Engineer: This site is rich in lysine and arginine, with tyrosines, prolines and exposed backbone among them. A binder has to accommodate those charges and replace the hydrogen bonds that polar groups lose when they leave water. The target is the rRNA small subunit methyltransferase F RNA-binding PUA-like domain-containing protein from Candidatus Korarchaeum cryptofilum.

Its sequence is: MKEFLEWVKDWFGSEISGVELFPSGKDKIRACSPEAKVEISNVFLRGVYVAKRAPYGFIISIEGSFIIGRSAKRHLVDLSESDFRRWMRGDYIELKLPEKGVYIVRYGEVFAGSGYYDGRVLRNLIPKVRTLEREG

The starting nanobody is: EVQLLESGGGLVQPGGSLRLSCAASGRTGSVDFMAWFRQAPGKERELVSEINWNDKIYYADSVKGRFTISRDNSKNTLYLQMNSLKPEDTAVYYCNAEYDEGDDIDDYWGQGTLVTVSS

Modelled complex:
């Protein structure tokens, strides 16, 4: 948990507010309201999926991209309308970004998950089910 | 519960080829991502190649042009064709699959298959 919070602050320049973050299982981070945390056992507290550890850093969910991205100062990528439509279909986007690492994807006021930039390609980390819900 | 079983690793000379397989068994839902990772001694696990639910493919620069990822959905099997192998490809190769369980993401890892490239 401490590693994730330090990474969010250092990498995105973001301050988490309005939610409580907690570890879930061995590799996931979830969020809930502050009131829910006080009285709920882990079995009954599912929370909203925010992030998962991966070998290259953290994968950020769509909900996580909003929670982190709304106060982020760095490492947001704003897609054009045409690239955003491709992104929502699961495409990987070739573009030029300043650094390798995890970026939060934004289009206008919409936060659409995260991608990992390898220096040439932004890999799309959005699962299929989340894209179908947005199409629907 | 999903189980992943890798096979196809072994000892090969530089310039040789190997084909890795990863069979998925157990509960089979829609897979979102399947990938090959590798870990050399003393190094962190790194992504080698990935194929997503829309058949978009990624290769790490170090393997691009030499390795080919593919999958057979009818057999729930992921493949990695490795050509022109180099000593720096020596590593344990891991299969990884991510399944979407509604508002949660579950991922599974195989136990790994050793690839050694040495003369």
């Amino acid at each position: 948990m401490k590693e994730f919070l330090e990474w969010v602050k250092d990498w995105f320049g973001s301050e988490i507010s309005g939610v409580e973050l907690f570890p879930s299982g061995k590799d996931k981070i979830r969020a809930c309201s502050p009131e829910a945390k006080v009285e709920i056992s882990n079995v009954f507290l599912r929370g909203v999926y925010v992030a998962k550890r991966a070998p290259y850093g953290f994968i950020i969910s769509i909900e996580g991209s909003f929670i982190i991205g709304r106060s982020a100062k760095r490492h947001l990528v704003d897609l054009s309308e045409s690239d955003f439509r491709r992104w929502m279909r699961g495409d990987y986007i070739e573009l030029k970004l300043p650094e390798k690492g995890v970026y939060i994807v934004r289009y206008g006021e919409v936060f659409a998950g995260s991608g990992y930039y390898d220096g040439r390609v932004l890999r799309n980390l959005i699962p299929k089910v989340r894209t179908l819900e947005r199409e629907g | 519960e999903v189980q992943l079983l890798e096979s196809g690793g072994g000892l090969v000379q530089p310039g040789g080829s190997l084909r890795l397989s990863c069979a998925a068994s157990g509960r089979t839902g829609s897979v979102d991502f399947m990938a090959w990772f590798r870990q050399a001694p003393g190094k962190e696990r790194e992504l080698v190649s990935e194929i997503n639910w829309n058949d978009k493919i990624y290769y790490a620069d170090s393997v691009k042009g030499r390795f080919t990822i593919s999958r057979d959905n009818s057999k729930n099997t992921l493949y990695l064709q490795m050509n022109s192998l180099k000593p720096e490809d020596t590593a344990v190769y891991y299969c990884n699959a991510e399944y979407d369980e509604g508002d949660d993401i579950d991922d599974y890892w195989g136990q790994g298959t050793l690839v050694t490239v040495s003369s």

How do they meet?

Analyst: The structures and binding effects here are a model's predictions, presumably sensible but never measured. Numbering is sequential along each chain, without an antibody scheme. The binder's CDR2 lies against target R89 to Y92 and R123 to K128, while acidic CDR3 residues pair with target K28, R30, R46 and K52. Each variant is compared with the reference, the best design so far.

Engineer: What does W53I in CDR2 do?

Analyst: It is predicted to destabilize the complex greatly. The tryptophan rests against target R89, G90, P127 and K128 and hydrogen-bonds to the backbone of I126. With isoleucine, the binder has no reliable placement, plausibly because both the broad ring and its NH donor are gone.

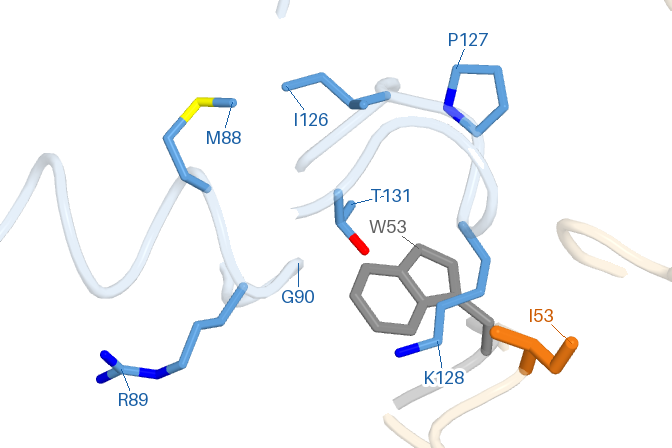
W53I, with the old side chain gray and the new orange, near target R89, G90, I126 and K128 in blue. Each close-up shows one of several predicted models, with close polar atoms joined by dashes; the discussion ignores those that don't recur across predictions.

Engineer: And S30R in CDR1?

Analyst: It is about level by the score, so the reference stays. Serine has no lasting contact, and arginine only grazes target K128, which suggests this position contributes little.

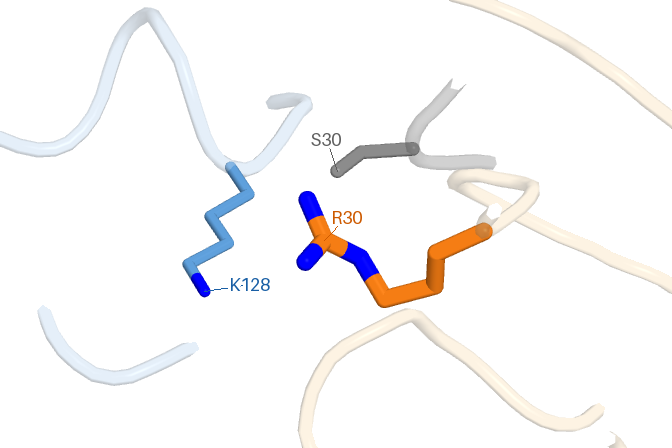
S30R beside target K128.

Engineer: How about N52E with W53F, both in CDR2?

Analyst: The pair is computed to be highly unfavorable. Binder N52 and W53 hydrogen-bond to the target backbone at G90 and I126, and the variant has no dependable pose. Neither new side chain can donate such a bond, so either could be responsible.

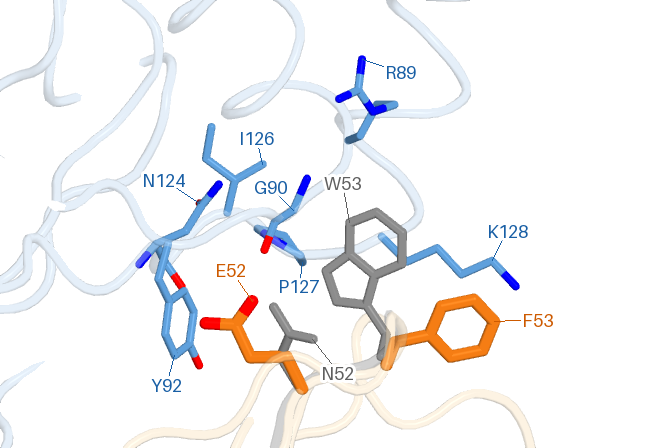
N52E and W53F laid onto the reference pose, near target G90, I126 and P127.

Engineer: What about W53E with D103E in CDR3?

Analyst: That variant is far inferior by the score. It replaces the tryptophan ring and lengthens the acid that pairs with target R46, and no convincing arrangement emerges. Losing the ring probably outweighs any attraction to this basic surface, though the mutations are not separated.

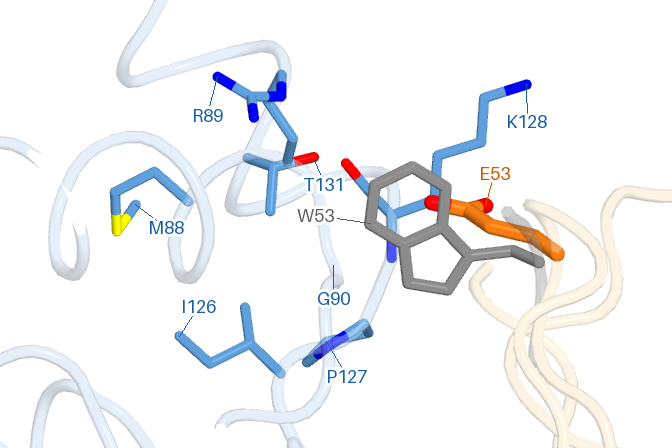
W53E among target R89, G90, P127 and K128.

Engineer: Suppose CDR2 takes E50I and Y58F.

Analyst: Severe destabilization is predicted. Binder E50 forms a salt bridge with target R123 and a hydrogen bond with Y92, while binder Y58 bonds to target D118. The mutations remove all the polar groups involved, which may be why the binder's position becomes uncertain.

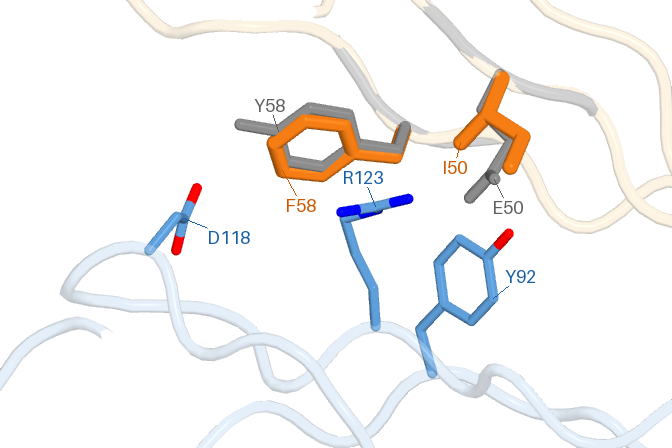
E50I and Y58F laid onto the reference pose, with target Y92, D118 and R123.

Engineer: What does N52F do alone?

Analyst: It is computed to be very unfavorable. Asparagine bonds to the backbone of target G90, whereas phenylalanine yields no trustworthy pose. The spot seems to need a small polar side chain.

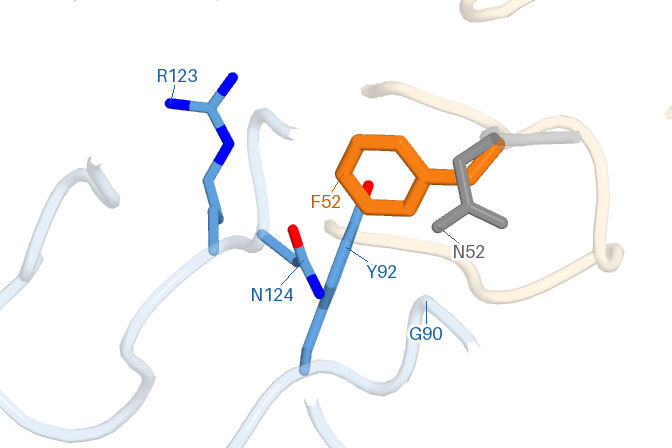
N52F laid onto the reference pose, near target G90, Y92 and N124.

Engineer: And W53R with K56N in CDR2?

Analyst: Together they are far inferior by the score. The variant gives up the tryptophan and the lysine that pairs with target D91, and it cannot be placed reliably. Arginine can donate hydrogen bonds but may not reproduce the ring's fit, and losing the salt bridge could also matter.

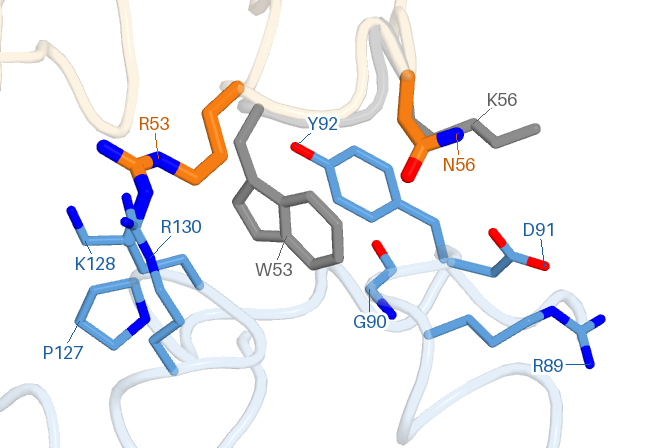
W53R and K56N near target R89, D91, Y92 and K128.

Engineer: What happens with D32S in CDR1 and I105V in CDR3?

Analyst: They are predicted to stabilize the complex, and this variant becomes the reference. Serine stays against target P127 but loses the aspartate's bond to the K128 backbone. Valine keeps the backbone bond to target K28 and the contact with P127, and adds Y49. Elsewhere, binder D104 gains a salt bridge with target K28, while binder F33 eases off target L125. The smaller valine may let CDR3 settle better.

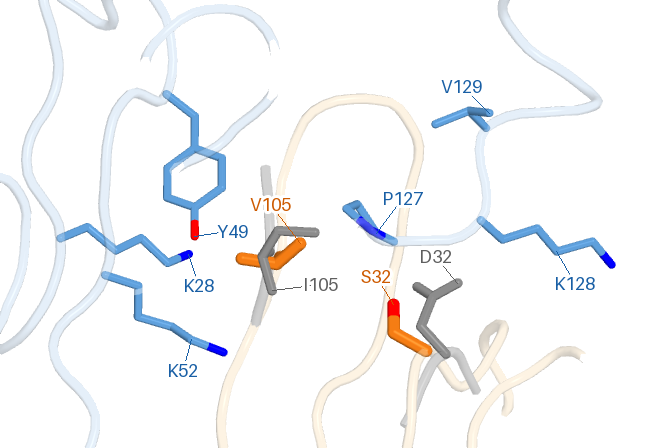
D32S and I105V with target K28, Y49, P127 and K128.

Engineer: From there, what about S32N and D103T?

Analyst: The variant is superior by the score, and both mutations carry forward. Asparagine restores the bond to the target K128 backbone, while position 103 only brushes target Y49 before and after. Binder W53 and N54 gain contact with target G90, and binder R45 with target P55. Against that, binder Y58 loses its bond to target D118, V105 its contact with target P127, and D106 its salt bridge with target K28. The restored backbone bond is a plausible contributor, but it is not isolated.

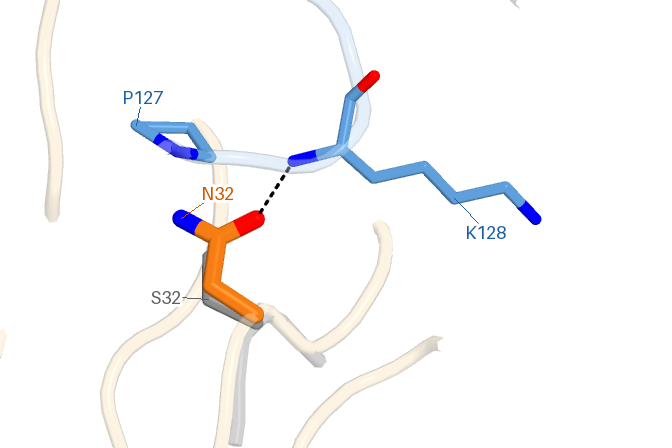
S32N beside target P127 and K128.

Engineer: What does Y58W in CDR2 do?

Analyst: It is computed to be favorable and joins the reference. Tyrosine lies against target D118 and R123, whereas tryptophan lies against target Y92 and R123 and hydrogen-bonds to D118. A larger ring with its own donor apparently suits this patch, even though binder E50 loses its bond to target Y92.

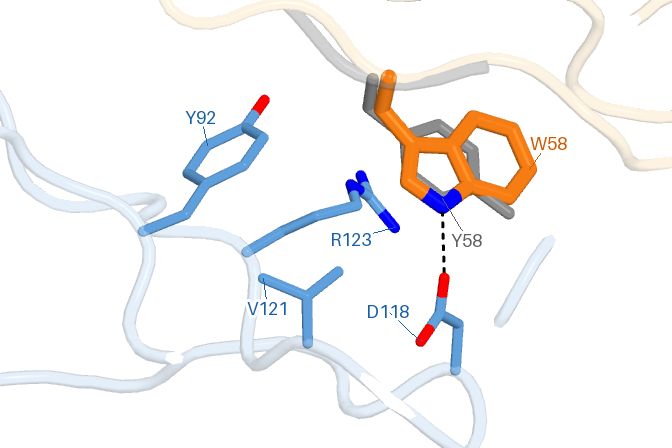
Y58W among target Y92, D118, V121 and R123.

Engineer: How about I57S in CDR2 with D106K in CDR3?

Analyst: That is inferior by the score. Position 57 only skims target Y92 either way. At 106, lysine puts a positive charge near target K28, which the aspartate lightly touches, so repulsion is the likelier cause.

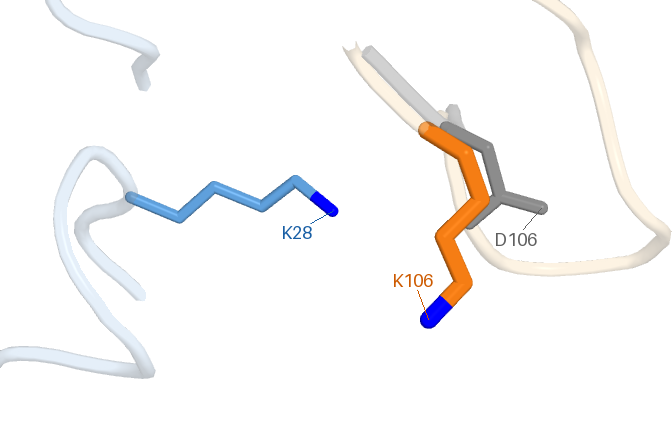
D106K beside target K28.

Engineer: And F33V in CDR1 with D107N in CDR3?

Analyst: They are predicted to destabilize the complex strongly. Valine loses the phenylalanine's light contacts with target K52, I59 and L125. Asparagine removes a like charge near target D27 but reduces the salt bridge with K52 to a hydrogen bond. Despite some gains elsewhere, binder W53 also loses its bond to target I126. Both the missing charge and the missing bulk may count.

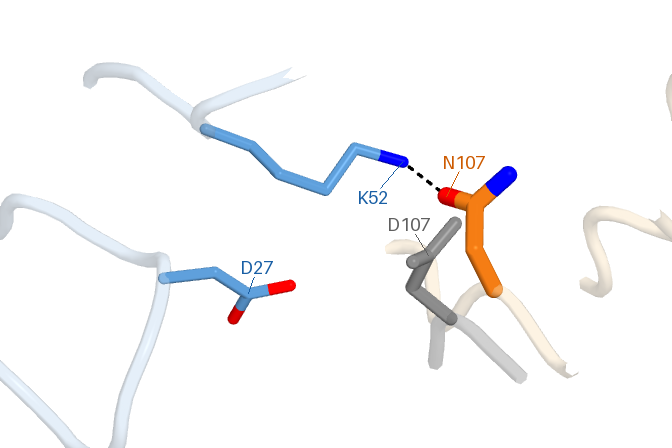
D107N with target D27 and K52.

Engineer: What about W58Y together with V105T?

Analyst: By the score, this is far inferior. Tyrosine still contacts target Y92, D118 and R123. Threonine keeps the backbone bond to target K28 and trades Y49 for P127 and a bond to K52. Binder F37 and L47 come away from target Y56, but polar contacts appear elsewhere, so the contacts do not readily explain so large a drop.

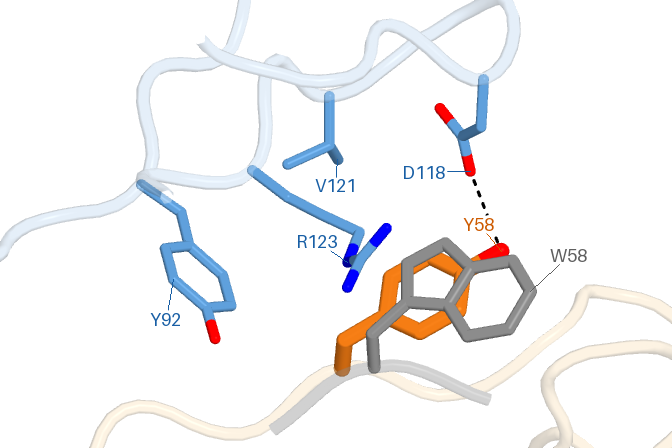
W58Y near target Y92, D118 and R123.

Engineer: Suppose F33D is paired with E98R in CDR3.

Analyst: The combination is computed to be highly unfavorable. Binder E98 pairs with target K52, and F33 sits lightly by target I59 and L125, while the variant has no credible pose. Reversing the charge beside a lysine and placing an acid by hydrophobic residues could each be costly.

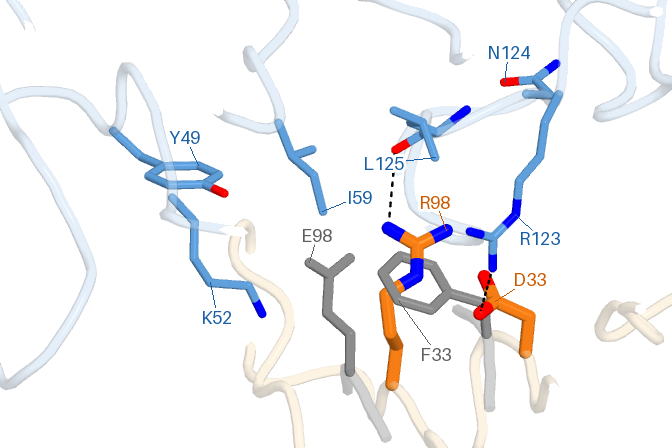
F33D and E98R laid onto the reference pose, near target K52, I59 and L125.

Engineer: What does W53K do?

Analyst: A large destabilization is predicted. In this reference, tryptophan covers target R89, G90, K128 and T131 and bonds to the I126 backbone. Lysine leaves the placement unresolved, probably because a flexible cation is a poor substitute for a flat ring among basic residues.

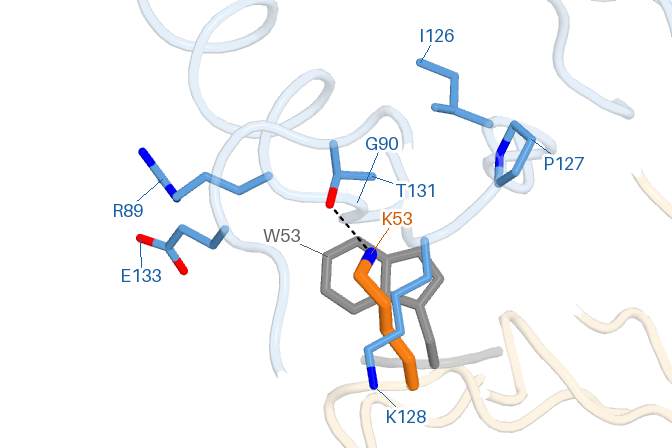
W53K near target R89, I126, K128 and T131.

Engineer: And V105I?

Analyst: It is inferior by the score, so valine stays. Isoleucine retains the backbone bond to target K28 and the contact with Y49, and also presses against K28 and K52. Those extra contacts may amount to crowding. This single mutation suggests that valine contributes to the earlier gain alongside D32S.

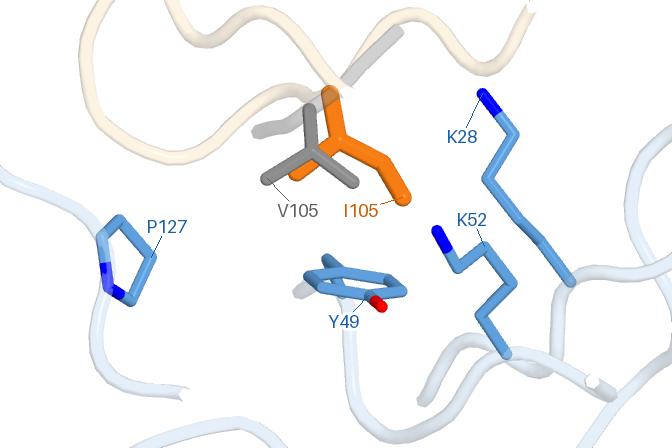
V105I with target K28, Y49, K52 and P127.

Engineer: Which design comes out best overall?

Analyst: The one carrying D32N, Y58W, D103T and I105V, which is far superior to the start by the score and has a confidently predicted interface.

Its sequence is: EVQLLESGGGLVQPGGSLRLSCAASGRTGSVNFMAWFRQAPGKERELVSEINWNDKIWYADSVKGRFTISRDNSKNTLYLQMNSLKPEDTAVYYCNAEYDEGTDVDDYWGQGTLVTVSS

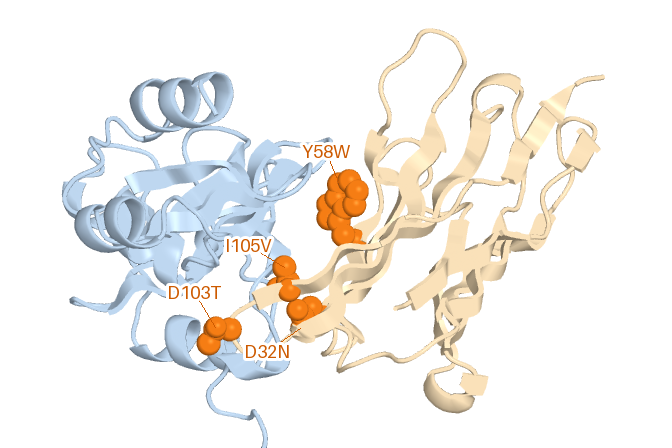
The final complex, with the target pale blue, the binder pale orange, and D32N, Y58W, D103T and I105V as orange spheres.

Engineer: What does this target want from a binder?

Analyst: The predictions favor a CDR2 that satisfies the target's exposed backbone, with tryptophan at binder position 53 and asparagine at 52. They also favor tryptophan at 58, against target Y92 and R123, and a compact valine at 105, against target Y49. Single mutations support each of these.

Paired mutations give less direct support for binder N32 at the target K128 backbone, and for keeping the charge pairs: binder E50 with target R123, binder K56 with target D91, and binder E98 and D107 with target K52.

The predictions argue against replacing binder W53, adding bulk at 52 or 105, or putting positive charges in CDR3 beside the target's lysines. Additional contacts alone do not ensure stronger predicted binding.